The target is a DUF4352 domain-containing protein from Limosilactobacillus, possibly a single domain of it. Its binding site consists mostly of beta strands, two of which offer backbone edges for hydrogen bonding. The binder is a 77-residue minibinder.

Target sequence: MKIFLNTVFITRHKERIPIMFYKIDNNPFEVDIHVQLIDVEVSKTHTIHVRVTNKYTNEKIFEGDQSFNMESDGQKPEGYENVNRGIAELGIPLSMEPDEIKGVNTLNIEVTIEGSKQNVQLFLAGDVNG

Starting binder: QRERLSLDAARVSVFGGEPIKPDVDVLEDNDDDNVRVLEDNEDEKILDVVLEQDGKERRLELRRDKKKNVVTIKILS

In silico complex, binder last:
């Protein structure tokens, strides 16, 4: 059974509504990358790879890994004695300083886990009141 | 200071069990009363997450190995 990357979406930090844009100001850029995973093998370390680029130039802005493992102390439900997998929706914070995204119009966020890959994009909107 | 143990476990299940998840959409609820720091030292950070879901108490332990940067999500109930 192979892990399946079912969904990737972006929210503002600690929020739950998916966003398509993020307002740029002088504060740090802070979002959560949410990933939905199916058929996650229990008691095995999995690594999520995140690559953030400028959509139009392909310049790398951020690249990093977050590893995780799922475990349980509980008894398996009846009928599941031979099942060693689960599901997870995980949030991974991404924080960047304003200088790191200066002049960037759209982010591409690529998430990869064990051969499964998805891209999500985020429009960066400026506040020009001034 | 931003903690790196921020791997959020919004919905998890093992072995076909009922997922641990919030009952309702709580977008404005960023109350961390459900989260208690059990340990935070040079080597690891351990969070105890206790939720009420459908009239039942659900519990997770999140443990980050700071040197390996691995988060273990342990379903306790």
């Amino acid at each position: 059974m192979k892990i399946f990357l079912n969904t990737v979406f972006i929210t503002r930090h600690k929020e739950r509504i998916p966003i398509m844009f993020y307002k740029i100001d002088n504060n740090p850029f802070e979002v959560d990358i949410h990933v939905q995973l199916i058929d996650v093998e229990v008691s095995k370390t999995h690594t999520i790879h995140v690559r953030v680029t400028n959509k139009y130039t392909n310049e790398k802005i951020f690249e990093g890994d977050q590893s995780f493992n799922m475990e349980s102390d509980g008894q398996k439900p009846e009928g599941y004695e031979n099942v060693n997998r689960g599901i997870a929706e995980l949030g991974i914070p991404l924080s960047m300083e304003p200088d790191e995204i200066k002049g960037v119009n759209t982010l591409n966020i690529e998430v990869t886990i064990e051969g499964s890959k998805q891209n999500v994009q985020l429009f960066l909107a400026g506040d020009v009141n001034g | 200071q931003r903690e790196r143990l921020s791997l959020d476990a919004a919905r998890v299940s093992v072995f076909g069990g009922e997922p641990i998840k919030p009952d309702v959409d709580v977008l404005e609820d960023n109350d961390d009363d459900n989260v208690r720091v059990l340990e935070d030292n040079e080597d690891e950070k351990i969070l105890d997450v206790v939720l009420e879901q459908d009239g039942k108490e659900r519990r997770l332990e999140l443990r980050r190995d700071k040197k390996k940067n691995v988060v273990t999500i342990k379903i306790l109930s």

Binder strand 1 pairs with the target from Ile87 to Gly91, and binder strand 6 pairs with the target from Ser67 to Asp73. All structures, and all judgments of whether binding rises, falls or holds, are computed rather than measured. Each trial mutates the parent sequence, meaning the best design so far.

## Trial 1: Ile75Val

Compared with the parent sequence, the binder carrying Ile75Val shows a large loss of predicted affinity. The shorter valine on strand 6 keeps the backbone bonds to target Glu71 and Asp73, while distant binder Ala10 loses its bond to target Glu89. The local contacts do not explain so large a drop.

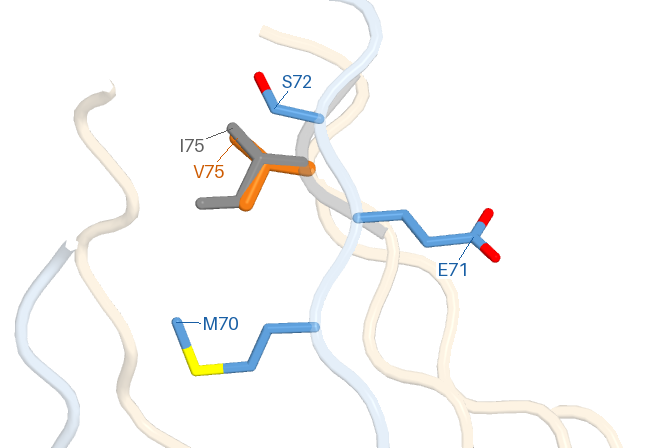
Ile75Val, with the old side chain in gray, the new one in orange, and target Met70, Glu71 and Ser72 in blue. Here and below, any dashes link polar atoms that lie close in one sampled model; some don't hold up in repeat predictions, and the text doesn't count them.

## Trial 2: Ser13Phe

When Ser13Phe is applied, binding is expected to weaken. Serine on strand 1 pairs with the backbone of target Ile87; phenylalanine gives that up and leans against target Met70. Accommodating the bulky ring probably distorts the strand pairing.

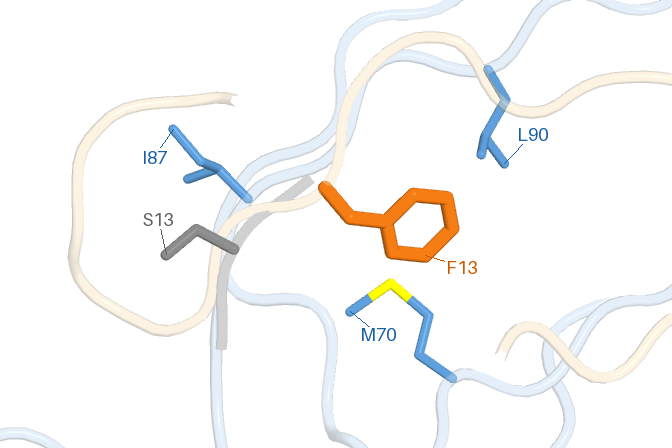
Ser13Phe beside target Met70, Ile87 and Leu90.

## Trial 3: Ala9Leu

The Ala9Leu variant's modelled grip is no tighter or looser than before. Both side chains on strand 1 only graze target Glu89 and Leu90, so the added bulk apparently finds little to hold. The parent sequence stays.

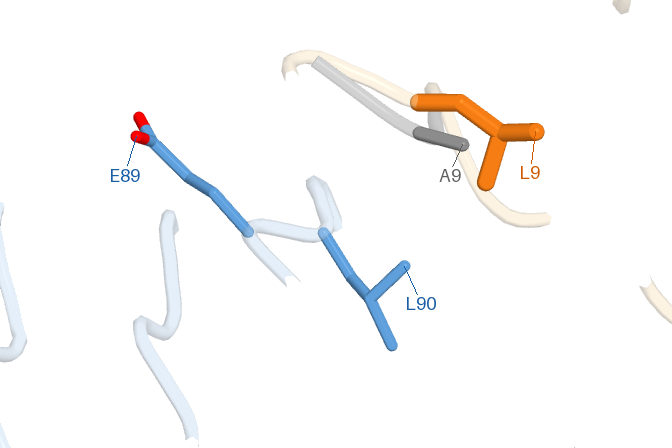
Ala9Leu near target Glu89 and Leu90.

## Trial 4: Arg11Leu + Gly16Pro

Predicted binding strength for Arg11Leu + Gly16Pro is far lower than for the parent sequence. Leucine on strand 1 loses arginine's packing and salt bridge with target Glu89. Proline reaches target Tyr80, but neighbouring binder Phe15 loses its backbone bond to target Arg85, perhaps because proline constrains the loop. Either mutation could be responsible.

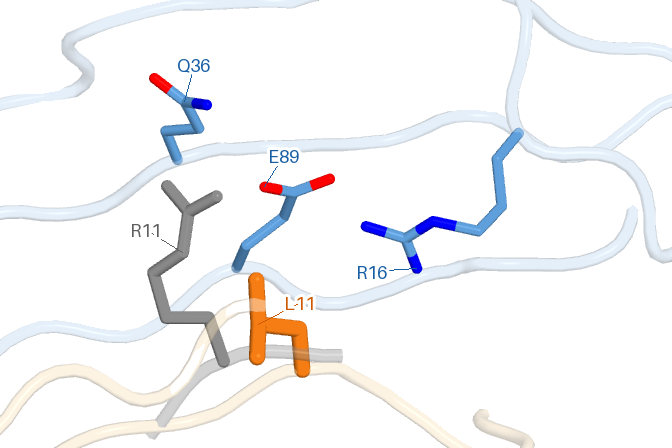
Arg11Leu with target Arg16, Gln36 and Glu89.

## Trial 5: Arg11Ile + Val12Ile

Introduced into this binder, Arg11Ile + Val12Ile has essentially no effect on computed binding and is not kept. Binder Ile11 lacks the salt bridge but still rests against target Glu89, and Ile12 meets target Ala88 as valine did. The charge pair seems dispensable here, possibly because beta-branched isoleucine suits a strand.

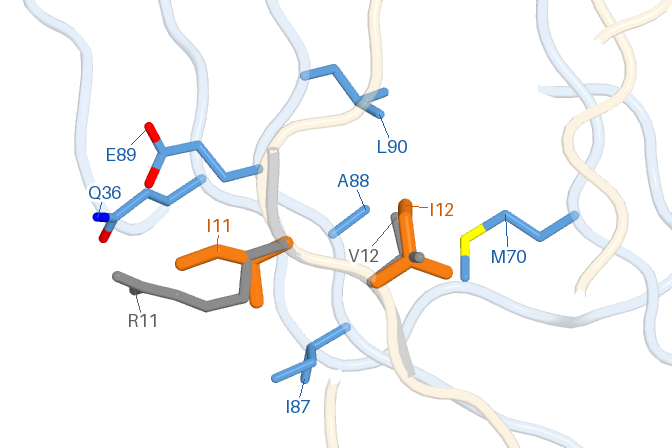
Arg11Ile + Val12Ile along target Ile87, Ala88 and Glu89.

## Trial 6: Ser6Val + Ala9Val

Relative to the parent sequence, the binder carrying Ser6Val + Ala9Val gains predicted affinity. Binder Val9 settles against target Leu90, which alanine only brushed, while loop residue Val6 remains peripheral. Better hydrophobic packing and valine's preference for strands may both help, though neither mutation is isolated. Both are carried forward.

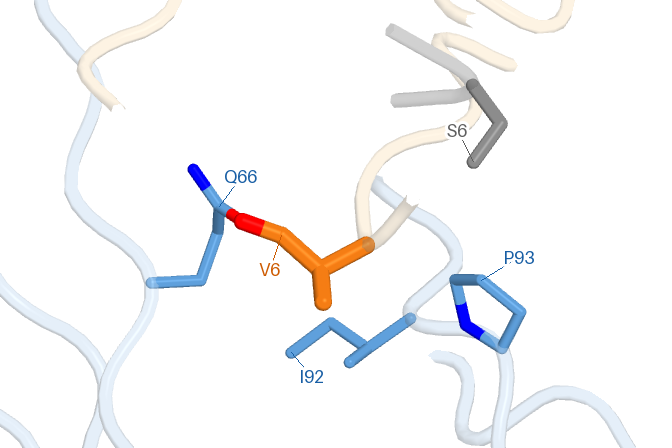
Ser6Val near target Gln66, Ile92 and Pro93, with the old binder laid onto the new pose.

## Trial 7: Arg4Val + Ile73Val

With Arg4Val + Ile73Val applied, binding is predicted to weaken. Binder loop position 4 has no lasting target contact either way, and position 73 on strand 6 keeps its backbone bonds to target Asn69 and Glu71. Binder Ser77 loses its hydrogen bonds to target Asp73, but the mutated positions offer no clear explanation.

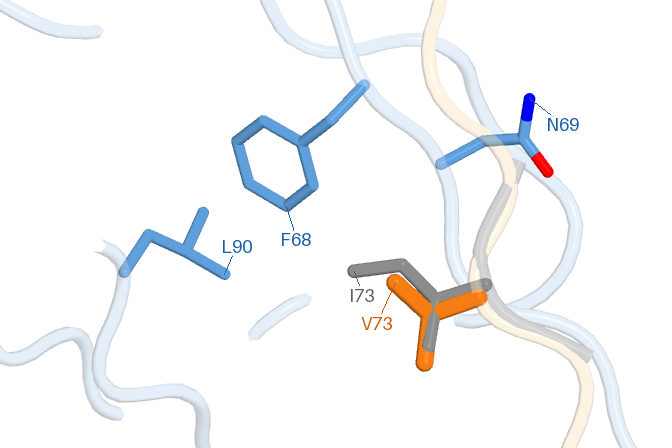
Ile73Val beside target Phe68, Asn69 and Leu90.

## Trial 8: Val6Gly + Phe15Tyr

The Val6Gly + Phe15Tyr variant's computed grip is about the same as before. Glycine skims the target as valine did. Tyrosine keeps most of phenylalanine's contacts, including target Val42, Lys76, Val83 and Asn84, suggesting that either ring suits this binder loop. The parent sequence is unchanged.

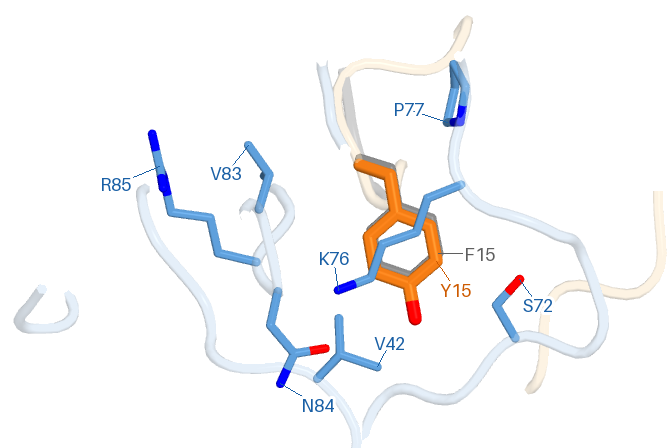
Phe15Tyr among target Val42, Lys76, Val83 and Asn84.

## Trial 9: Asp8Arg + Leu27Phe

Modelled binding strength for Asp8Arg + Leu27Phe is higher than for the parent sequence. Arginine on strand 1 removes a negative charge beside target Asp32, plausibly relieving repulsion, and keeps the backbone bond to target Gly91. In a binder loop, Phe27 reaches target Gln66, whereas leucine had no stable contact. Either could supply the gain, and both join the parent sequence.

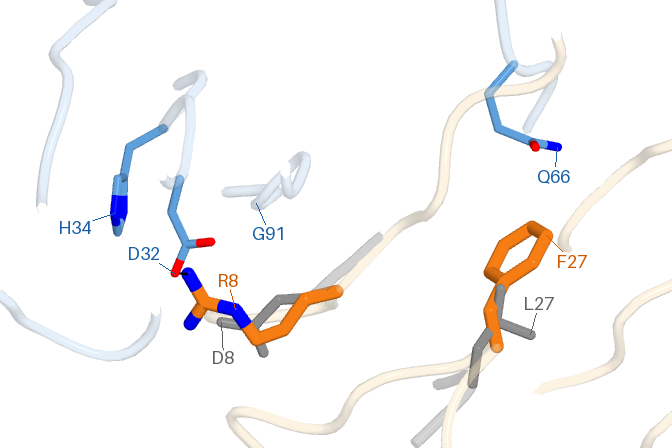
Asp8Arg + Leu27Phe with target Asp32, His34, Gln66 and Gly91.

## Trial 10: Glu3Asp + Arg11Leu

Introducing Glu3Asp + Arg11Leu impairs predicted binding. Binder loop residue Glu3 lies against target Phe62 and pairs with the backbone of target Glu63 and Asp65; aspartate here loses all of this. Binder Leu11 trades the salt bridge with target Glu89 for contact with target Ile87. Both changes may contribute.

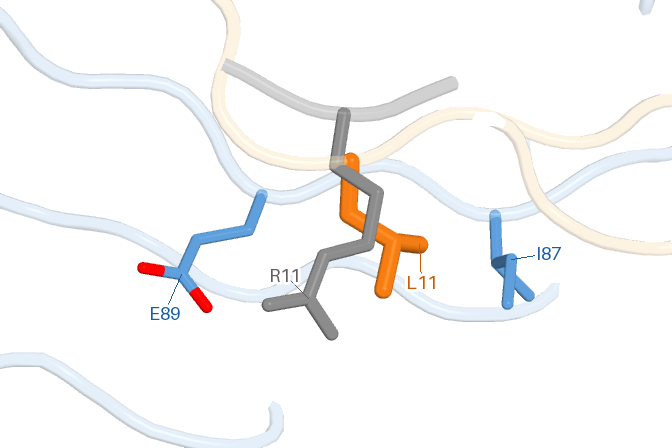
Arg11Leu beside target Ile87 and Glu89.

## Trial 11: Glu3Ser + Asp23Ala

Against the parent sequence, the binder carrying Glu3Ser + Asp23Ala loses computed affinity. Serine leaves the target strand around Phe62 and instead bonds to the backbone of target Ser95. On binder strand 2, alanine cannot keep aspartate's salt bridge to target Arg16. Either loss could matter.

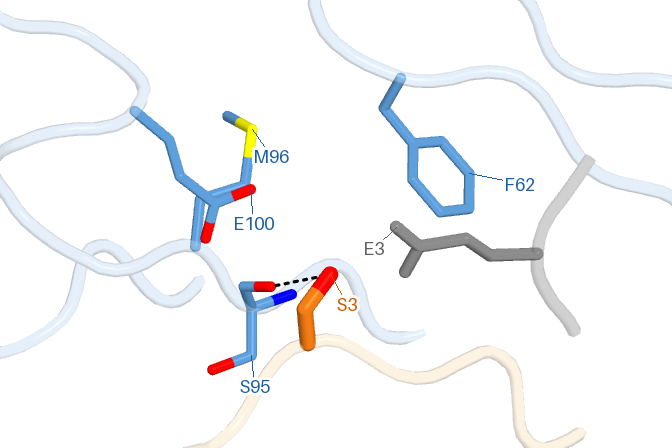
Glu3Ser with target Phe62 and Ser95, the old binder laid onto the new pose.

## Trial 12: Glu3Asp + Arg8Tyr

When Glu3Asp + Arg8Tyr is applied, the modelled interaction weakens. This time binder Asp3 keeps glutamate's contacts, and Tyr8 adds hydrogen bonds to target Asp32 and His34. The contacts do not account for the decline, although losing a positive charge near target Asp32 might play a part.

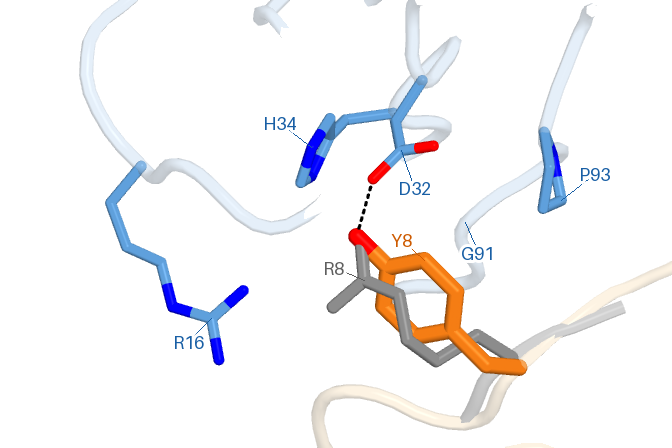
Arg8Tyr among target Asp32, His34, Gly91 and Pro93.

## Trial 13: Leu7Gln + Ala10Ile

The Leu7Gln + Ala10Ile variant's predicted grip is looser than before. On strand 1, polar glutamine gives up leucine's packing against target Gln66 and Leu90, while isoleucine adds contact with target His34 and Leu90. The loss at binder position 7 plausibly outweighs that addition.

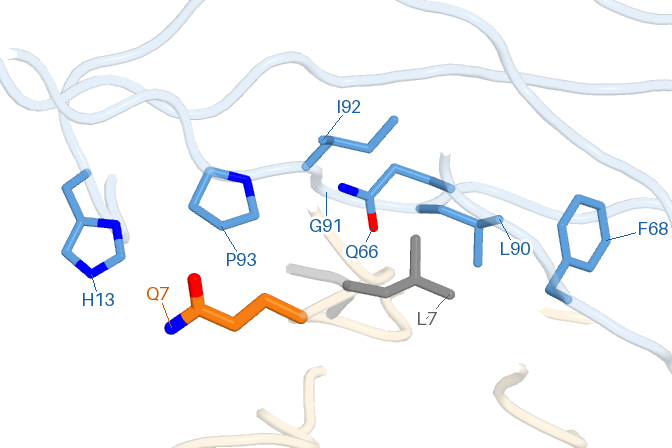
Leu7Gln near target Gln66, Leu90, Gly91 and Pro93.

## Trial 14: Leu5His + Phe15Lys

Computed binding strength for Leu5His + Phe15Lys is lower than for the parent sequence. Binder loop residue Leu5 nestles among target Val50, Phe62 and Ile92, whereas histidine moves to target His13 and Pro93. Of phenylalanine's packing partners, lysine retains only target Val83. Both sites probably suit these more polar side chains poorly.

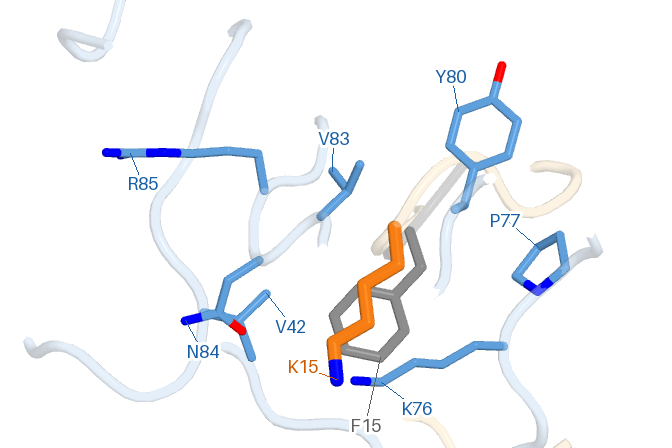
Phe15Lys with target Val42, Lys76, Val83 and Arg85.

## Trial 15: Phe15Met + Val71Thr

Placed in this binder, Phe15Met + Val71Thr severely impairs predicted binding. Methionine touches target Val83 and Arg85 but misses target Val42, Ser72, Lys76 and Asn84, suggesting that a flexible chain cannot replace the broad ring. Threonine on strand 6 keeps the backbone bonds to target Ser67 and Asn69, though its polarity may carry a separate cost.

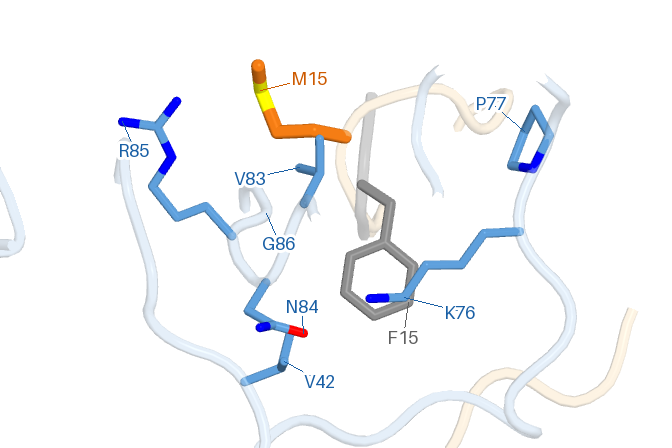
Phe15Met among target Val42, Val83, Asn84 and Arg85.

## Trial 16: Leu5Phe + Leu7Tyr

Compared with the parent sequence, the binder carrying Leu5Phe + Leu7Tyr shows a steep fall in modelled affinity. Binder Phe5 loses the hydrophobic patch of target Val50, Phe62 and Ile92, and Tyr7 shifts from target Gln66 and Leu90 toward target Pro93. The rings may be too bulky for the spaces the leucines fill.

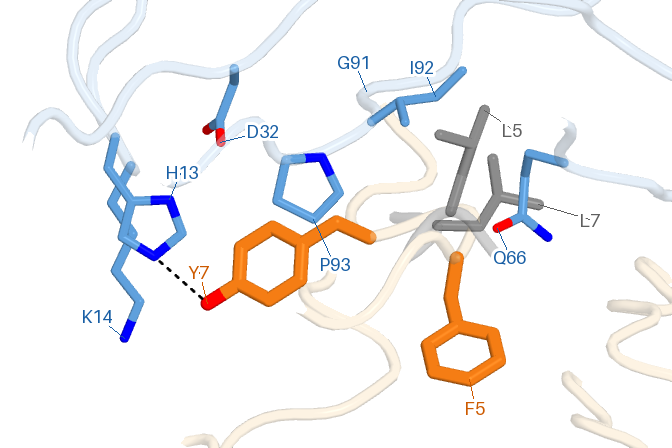
Leu5Phe + Leu7Tyr near target Gln66, Gly91, Ile92 and Pro93.

## Trial 17: Arg11Asn + Val12Met

With Arg11Asn + Val12Met applied, binding is expected to weaken sharply. Asparagine keeps the backbone bond to target Glu89 but loses the salt bridge, while methionine meets target Met70 and Ala88 as valine does. These changes seem small for the outcome; a weaker tendency to form a strand may contribute.

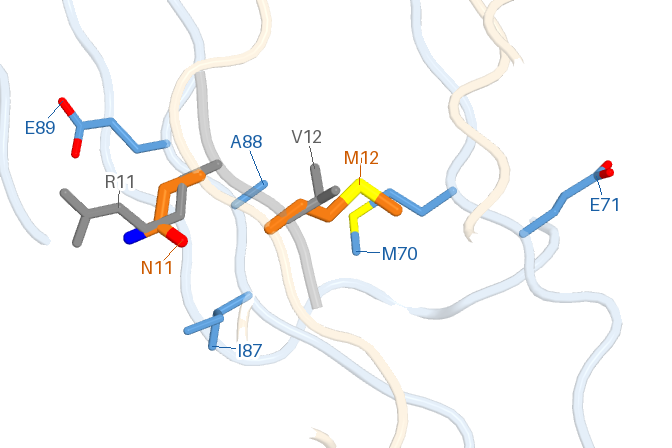
Arg11Asn + Val12Met beside target Met70, Ala88 and Glu89.

## Trial 18: Ala10Leu

The Ala10Leu variant's predicted grip is tighter than before. Leucine on strand 1 preserves alanine's backbone bond and packing with target Glu89, and extends to target His34, Leu90 and Gly91. This single mutation probably helps by covering surface that alanine cannot reach. It is carried forward.

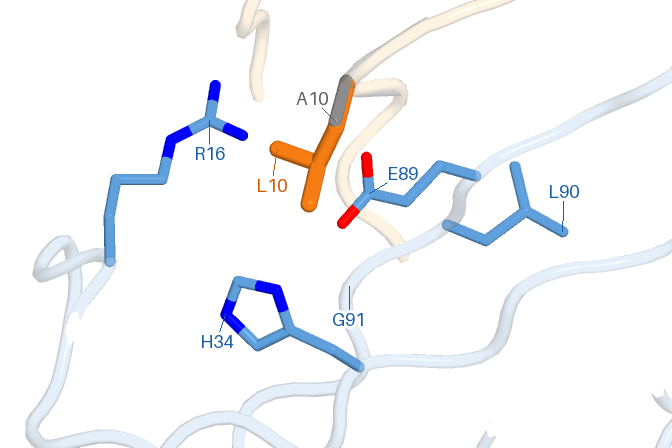
Ala10Leu with target His34, Glu89, Leu90 and Gly91.

## Trial 19: Leu7Asn + Val14Ser

Predicted binding strength for Leu7Asn + Val14Ser is far below that of the parent sequence. Asparagine leaves target Gln66 and Leu90 for target Gly91 and Pro93. Serine exchanges valine's packing against target Val42 and Met70 for a hydrogen bond to target Ser72. The new polar bonds apparently cannot repay the packing lost at both ends of strand 1.

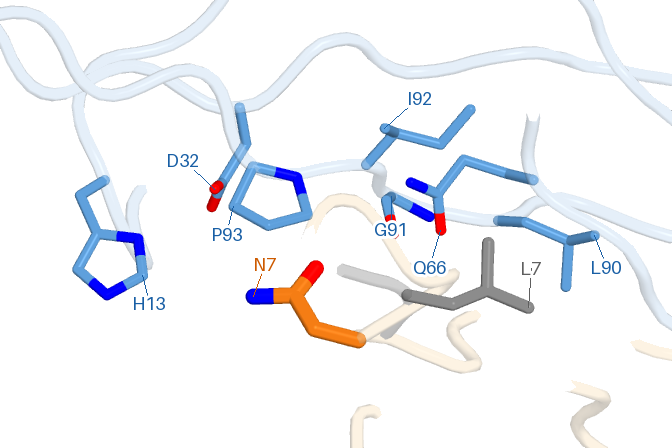
Leu7Asn near target Gln66, Leu90, Gly91 and Pro93.

## What the target wants

The best design comes from trial 18 and carries Ser6Val + Asp8Arg + Ala9Val + Ala10Leu + Leu27Phe. It is predicted to bind far better than the start, with a confidently modelled interface.

Final binder: QRERLVLRVLRVSVFGGEPIKPDVDVFEDNDDDNVRVLEDNEDEKILDVVLEQDGKERRLELRRDKKKNVVTIKILS

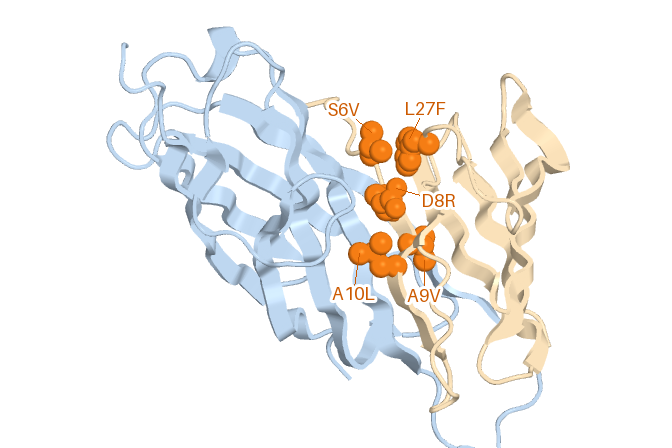
The final complex, with the target in pale blue, the binder in pale orange and side chains that differ from the start as orange spheres.

The predictions favor a binder whose strands 1 and 6 pair with both target edges, supported by hydrophobic side chains of suitable shape. The clearest evidence is for leucine at binder position 10, reaching target His34 and Leu90. Single mutations also favor isoleucine over valine at binder position 75, and serine over phenylalanine at 13.

The other preferences rest on paired mutations and are less certain. On the binder, the predictions favor leucines at 5 and 7, valines at 9 and 14, beta-branched residues at 12, 71 and 73 (isoleucine at 73), and an aromatic ring at 15. They also favor binder Arg8 near target Asp32, binder Phe27 against target Gln66, and retaining binder Glu3. Binder position 11 accepts arginine or isoleucine, while position 6 appears tolerant.

The changes to avoid are polar replacements at binder positions 5, 7 and 14, rings at 5 and 7, loss of the ring at 15, and a negative charge facing target Asp32. In these predictions, a new hydrogen bond does not make up for well-fitted packing lost along the way.